Shaping a minibinder against a Paenibacillus PTS EIIA domain

The site posed a problem of mixed chemistry. On this target, a PTS EIIA type-1 domain-containing protein from Paenibacillus, methionine, leucine and phenylalanine side chains lay among charged and polar groups. A binder had to cover the oily surface without burying its polar neighbours unpaired. All structures and binding changes described here were computed, not measured.

Target sequence: MFKKMSALFRTEKQPQEQQSTTVVADEVQPSISDEILLSPMIGQLIPLSDVKDPAFAMGAMGDGIAIEPMEGKVLSPVDGVIMNTPKSKHSLFINSKNGAEILIHVGIDTVKLKGEHFNVLVHVGQQIKAGDLLIEFDLNMIKQSGYEVTTPIIITNSSNYSQIEKNEYKKVIIGEQILQLHAEV

Starting minibinder, 69 residues: GEEERRERYARRLKELVAKHIGLTEARDRWIDSLSADQAEGWVSVFNQPDLPFARFLIDLHVGRFLASQ

Modelled complex:
């Protein structure tokens, strides 16, 4: 009886076999190749340096671009895998098939909404294709709550690329190219 | 100067990391590798943090830094 008492044994090892089927653990050492990111949103492209948050604007987390969205949807810019979805539902982290590590962060300080007005439609480990719907958010309610919806799109491994080529700062629609990542000179 | 600015922000970042997620030797070394602008940007992450997500992003960068050593 007390032999199983330590169910706290570490259920982590559930000997019973818990086949986790969502496995991408082997991609710790990705080789990168050229990548094109398609716009995940309808909106206005702006320079990352124009984002009103130093964490993004100063490039601490990587180079990238931002969008001022006109609609409350985020679609995948690439084929890849969802690597993280925070409880606050305002952002996603994607590992692309070509090795790009992509953070999409909806709004500024929107973590304070604690998920209100956001609906994340994907989960960690999910395989995704460019154009798959990832997040819905209520753009008007977020703005009405006093938050900007400016959305940085960050390549967190941007230092591994020889160039991050950015499109013109114009209005874009879903599927237009916004970034081209060059893996070699 | 710029080196003094970098050291100031690196020290502040170490304080914040220690307080909120723990200052390991790996995280300490990574912070010392940052430019002044990078360190300032990372300090600002702790103004209003999602701590599990901030830890995830920091450790992603730490892992990349260690692989490059």
């Amino acid at each position: 009886m007390f032999k199983k008492m330590s169910a706290l044994f570490r259920t982590e090892k559930q000997p019973q076999e818990q086949q986790s089927t969502t496995v991408v653990a082997d991609e710790v050492q990705p080789s990168i190749s050229d990548e094109i990111l398609l716009s995940p949103m309808i909106g206005q492209l702006i320079p990352l340096s124009d984002v009103k948050d130093p964490a993004f604007a100063m490039g601490a987390m990587g180079d990238g671009i931002a969008i001022e969205p006109m609609e409350g949807k985020v679609l995948s810019p690439v084929d890849g895998v969802i690597m993280n979805t925070p409880k606050s539902k305002h952002s996603l982290f994607i590992n692309s098939k070509n090795g790009a590590e992509i953070l999409i962060h909806v709004g500024i300080d929107t973590v304070k909404l604690k998920g209100e007005h956001f609906n994340v439609l994907v989960h960690v480990g999910q395989q995704i294709k460019a154009g798959d719907l990832l997040i819905e958010f209520d753009l008007n309610m977020i703005k009405q709550s006093g938050y900007e919806v400016t959305t940085p799109i960050i390549i967190t491994n941007s230092s591994n690329y020889s160039q991050i080529e950015k499109n013109e700062y114009k209005k874009v629609i879903i599927g237009e190219q916004i970034l081209q990542l060059h893996a070699e000179v | 100067g710029e080196e003094e600015r970098r050291e100031r922000y690196a020290r502040r970042l170490k304080e914040l990391v220690a307080k909120h997620i723990g200052l390991t030797e790996a995280r300490d070394r990574w912070i010392d590798s940052l430019s002044a602008d990078q360190a300032e940007g990372w300090v600002s992450v702790f103004n209003q943090p999602d701590l599990p997500f901030a830890r995830f992003l920091i450790d992603l960068h730490v892992g990349r830094f260690l692989a490059s050593q």

The starting design met the target through its third and fourth helices and the loop between them. Each variant carried one mutation in the binder and was compared with the reference, meaning the best design up to that point.

1. The p.Trp42Tyr mutation replaced a helix 3 tryptophan that lay against the target's Ala60 and Met61 and hydrogen-bonded to the Ala60 backbone. It was expected to weaken the complex and was dropped. No reliable pose emerged. Tyrosine has a smaller ring system and a differently placed donor, so it probably could not supply both the packing and the bond.

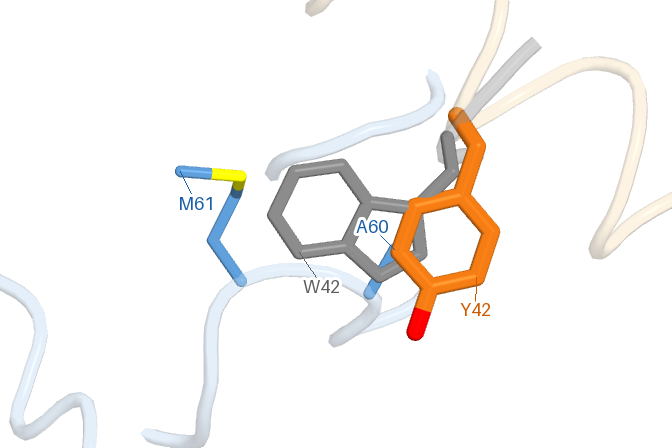
The p.Trp42Tyr site beside target Ala60 and Met61, with the old side chain gray, the new one orange and target residues blue. In every panel, a dashed line is a polar contact in that particular model; the text goes by what most predictions agree on, which may be fewer bonds.

2. In p.Gln48Leu, leucine replaced a helix 3 glutamine that touched and hydrogen-bonded to the target's Lys112. Predicted affinity declined, and the reference stood. The variant could not be placed with confidence, but leucine's inability to form side-chain hydrogen bonds was a plausible cause.

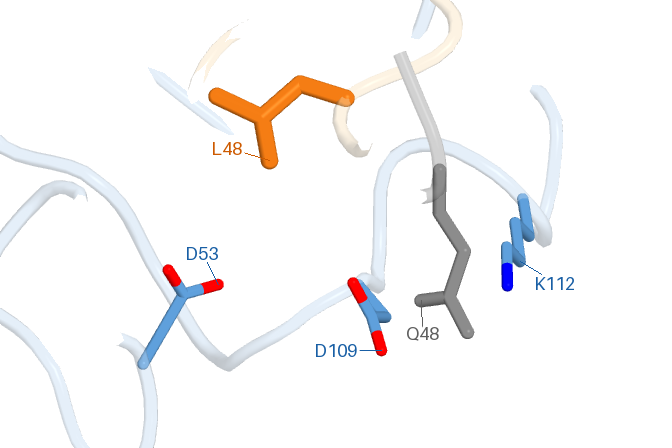
The p.Gln48Leu site with target Asp53, Asp109 and Lys112.

3. The p.Asp50Ser mutation shortened a loop residue that hydrogen-bonded to the target's Ser88 and rested against its Val111. The variant underperformed the reference in the prediction and was set aside. Its position on the target was uncertain. Although polar, serine may have lacked the reach or charge that aspartate supplied.

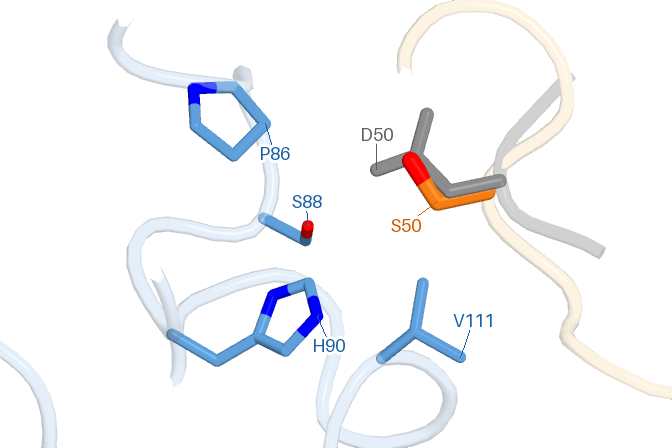
The p.Asp50Ser variant laid onto the earlier pose, with target Pro86, Ser88, His90 and Val111.

4. The p.Leu60Ile mutation swapped a helix 4 leucine, which leaned on the target's Phe93, for its isomer. On this prediction, binding would be stronger, so the variant became the reference. Isoleucine kept the Phe93 contact, while the binder's neighbouring His61 gained one with target Thr156. A small change of shape may have let the helix settle more closely.

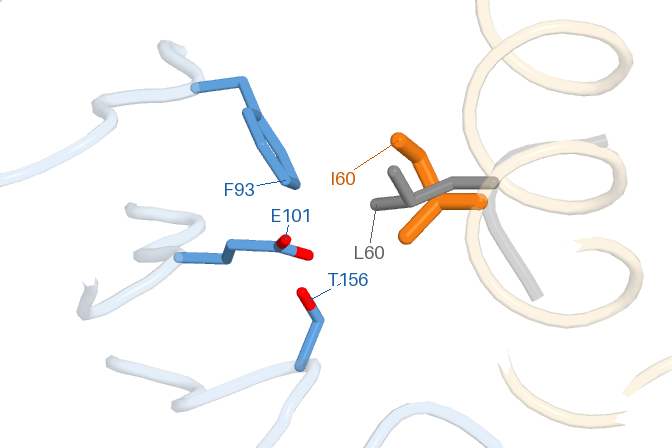
The p.Leu60Ile site with target Phe93, Glu101 and Thr156.

5. With p.Phe53Pro, proline replaced a helix 4 ring that nestled among the target's Asn84, Pro86, Ser91 and Leu103. Modelled binding deteriorated sharply, and phenylalanine was retained. No dependable pose was found. Proline would leave much of that surface uncovered and might also distort the helix.

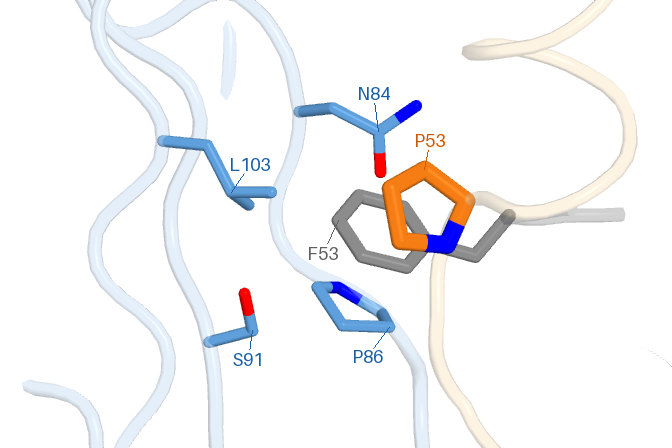
The p.Phe53Pro variant laid onto the earlier pose, with target Asn84, Pro86, Ser91 and Leu103.

6. The p.Ser44His mutation enlarged a helix 3 residue that touched the target's Pro54 and hydrogen-bonded to its Ala55 backbone. It was expected to strengthen the complex and joined Ile60 in the reference. Histidine gave up the hydrogen bond but packed against both residues. Its flat ring presumably covered these small nonpolar side chains well enough to repay the loss.

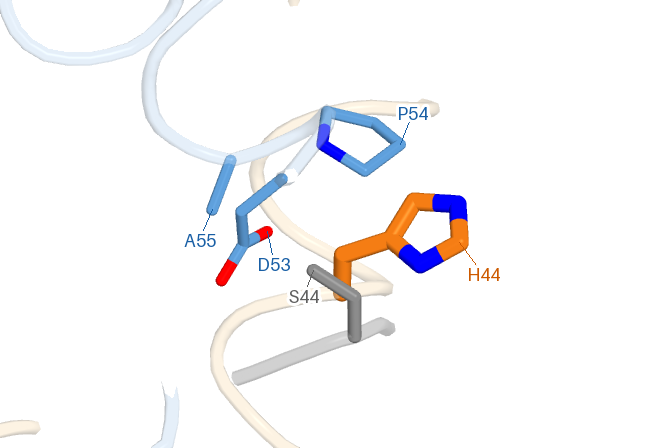
The p.Ser44His site with target Asp53, Pro54 and Ala55.

7. In p.Leu57Phe, a ring replaced the helix 4 leucine that sat against the target's Phe93 and Leu103. Predicted affinity fell far below that of the reference, which kept its leucine. The complex had no trustworthy pose. The patch suited a hydrophobic residue, but probably lacked room for one this broad and rigid.

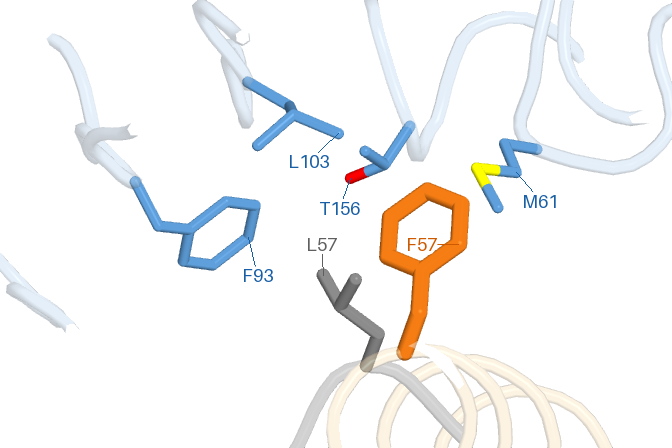
The p.Leu57Phe site with target Met61, Phe93, Leu103 and Thr156.

8. The p.Arg5Gln mutation removed the charge from a helix 1 residue that only grazed the target's Met58. When assessed computationally, the variant trailed the reference and was discarded. Glutamine made no persistent target contact, and the binder shifted position. So faint an original contact did not explain the decline.

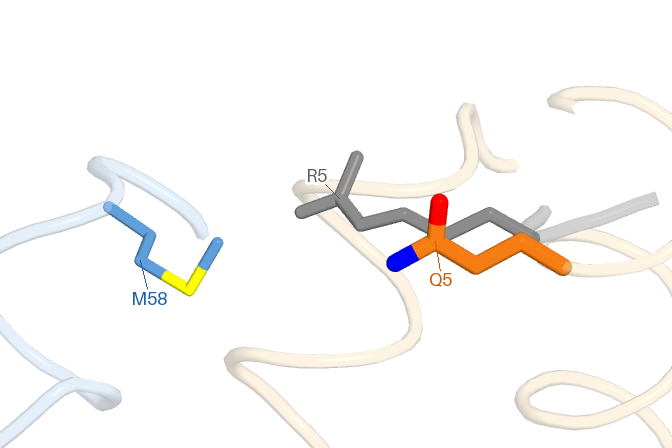
The p.Arg5Gln site with target Met58.

9. The p.Asp50Lys mutation reversed the charge of the loop aspartate that engaged the target's Ser88 and Val111. On this prediction, binding would be much weaker, so aspartate stayed. No convincing pose was obtained. Together with the serine variant, this suggested that the position favored a compact, negatively charged hydrogen-bond acceptor. Lysine may additionally have been repelled by the target's Lys87.

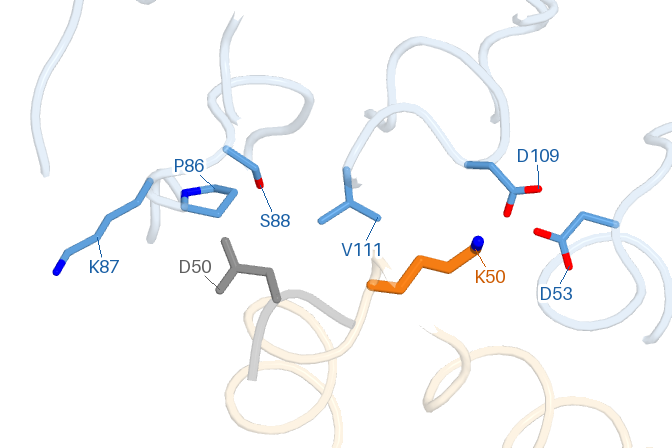
The p.Asp50Lys variant laid onto the earlier pose, with target Asp53, Pro86, Lys87, Ser88, Asp109 and Val111.

10. With p.Ile60Met, an unbranched chain replaced the isoleucine resting on the target's Phe93. Modelled binding remained comparable, and the reference kept isoleucine. Methionine made the same contact. Isoleucine's advantage over leucine therefore seemed to reflect a fit that a flexible chain could also achieve, rather than a need for branching near the backbone.

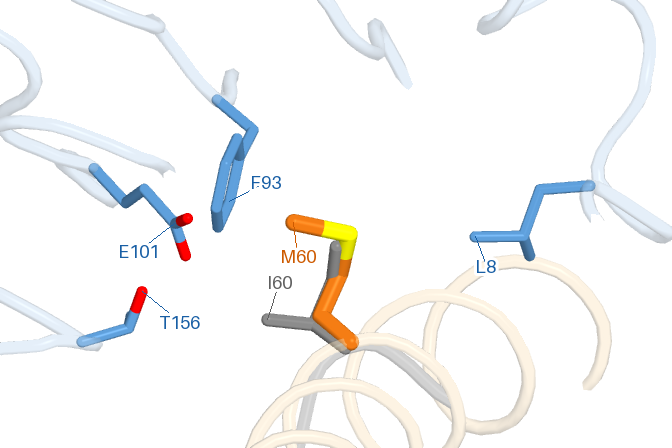
The p.Ile60Met site with target Leu8, Phe93, Glu101 and Thr156.

11. The p.Ile60Phe mutation put an aromatic ring in place of that same isoleucine beside the target's Phe93. It was expected to weaken the complex greatly and was not kept. The ring touched both Phe93 and Glu101 of the target, but the binder moved, and its Arg64 lost a hydrogen bond to the target's Thr156 backbone and contact with Asn157. Extra bulk apparently disrupted the neighbouring interactions.

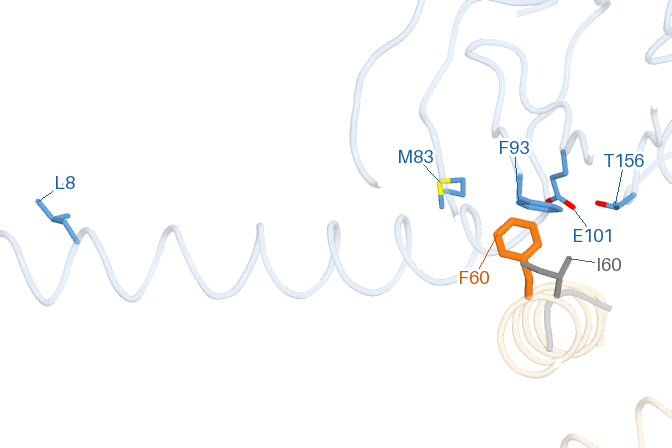
The p.Ile60Phe site with target Leu8, Met83, Phe93, Glu101 and Thr156.

12. In p.Gln38Leu, a nonpolar residue replaced a helix 3 glutamine that just brushed the target's Ala60. Predicted affinity declined, leaving the reference unchanged. Leucine only skimmed target Met58, Gly59 and Ala60, while the binder's His61 lost its contact with target Thr156. Such glancing contacts probably buried too little surface to compensate.

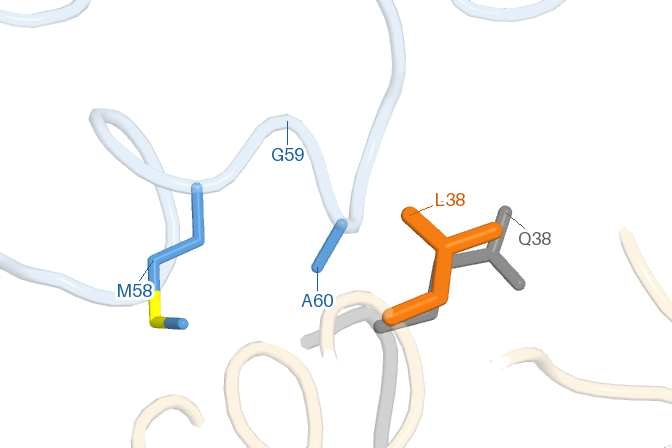
The p.Gln38Leu site with target Met58, Gly59 and Ala60.

13. The p.Asp59Glu mutation lengthened a helix 4 residue that had no consistent contact with the target. The variant was predicted to underperform the reference and went no further. Glutamate reached Phe2, near the target's amino terminus, but this added contact offered no clear explanation for the result.

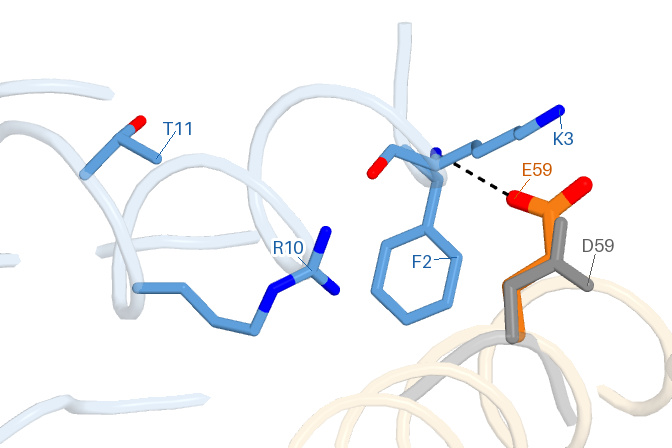
The p.Asp59Glu site with target Phe2, Lys3, Arg10 and Thr11.

14. The p.Gly41Ile mutation added a branched side chain where a helix 3 glycine lightly touched the target's Pro54, Ala55, Met58 and Ala60. On this prediction, binding would be far weaker, and glycine remained. The variant lacked a credible pose. Glycine probably allowed a close approach of the helix that isoleucine obstructed.

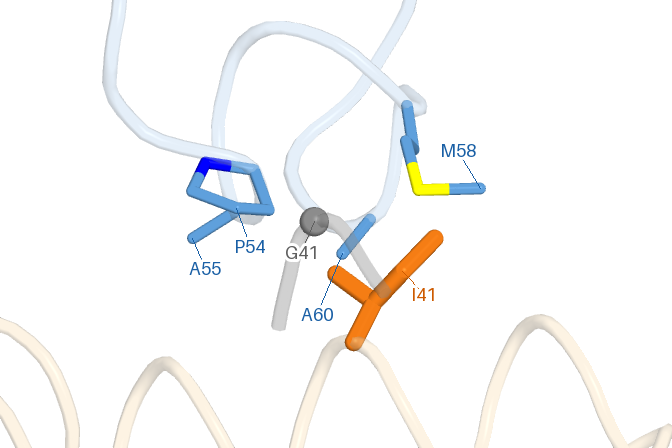
The p.Gly41Ile site with target Pro54, Ala55, Met58 and Ala60.

15. With p.Pro49Phe, an aromatic residue replaced a loop proline that made no steady target contact. Modelled binding improved greatly, and the variant became the reference. The ring packed against the target's Met61, Leu103 and His105, and the pose shifted. The binder's Val45 gained contact with target Ala55, and its Gln48 left target Lys112 to hydrogen-bond with Asp53 and pack against Phe56. Binder Phe53 lost touch with target Ser91, as did binder Ile60 with target Phe93. Filling an unused, largely hydrophobic recess likely outweighed these losses, and removing proline may also have freed the loop.

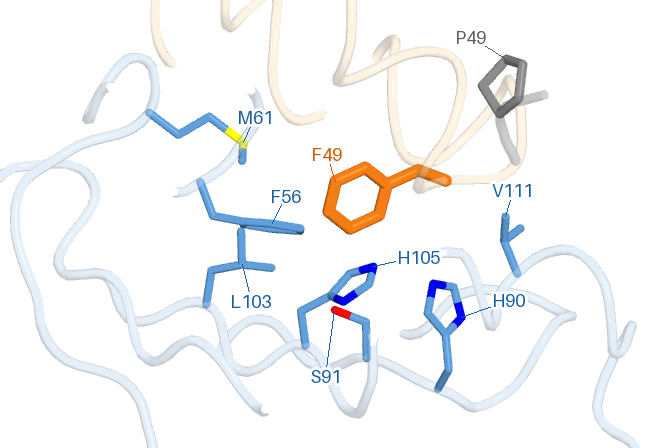
The p.Pro49Phe site with target Phe56, Met61, His90, Ser91, Leu103, His105 and Val111.

The best design overall combined p.Leu60Ile, p.Ser44His and p.Pro49Phe. It had a confidently modelled interface and was predicted to bind far better than the starting design.

Final sequence: GEEERRERYARRLKELVAKHIGLTEARDRWIDSLSADQAEGWVHVFNQFDLPFARFLIDIHVGRFLASQ

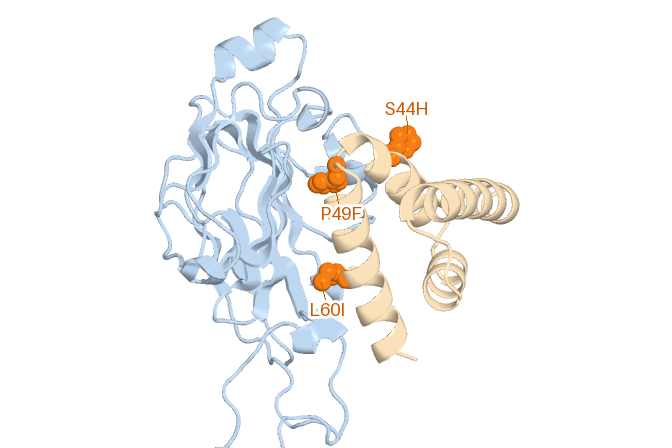
The final complex, with the target pale blue, the binder pale orange and side chains that differ from the start as orange spheres.

For this target, the predictions favored a hydrophobic centre with carefully sized side chains. The binder's Phe49, Phe53 and Leu57 converged on target Leu103, while its Phe56 and Leu57 covered target Phe93. Along helix 3, the preferred residues were tryptophan at 42 against target Ala60 and Met61, histidine at 44 over target Pro54 and Ala55, and glycine at 41. Isoleucine or methionine suited position 60, although both were compared before the final shift in pose.

Polar partners completed the modelled interface. Binder Gln48 hydrogen-bonded to target Asp53 and Asp109, binder Asp50 to the target's Lys87 backbone, and binder His61 to its Met61 backbone. Binder Arg64 formed a salt bridge with target Glu101. The predictions argued against bulk at binder position 41, phenylalanine at 57 or 60, proline at 53, and giving up the hydrogen-bonding side chains at 42, 48 and 50. They favored added bulk where the target appeared to have room for it and nearby polar contacts could survive or find new partners.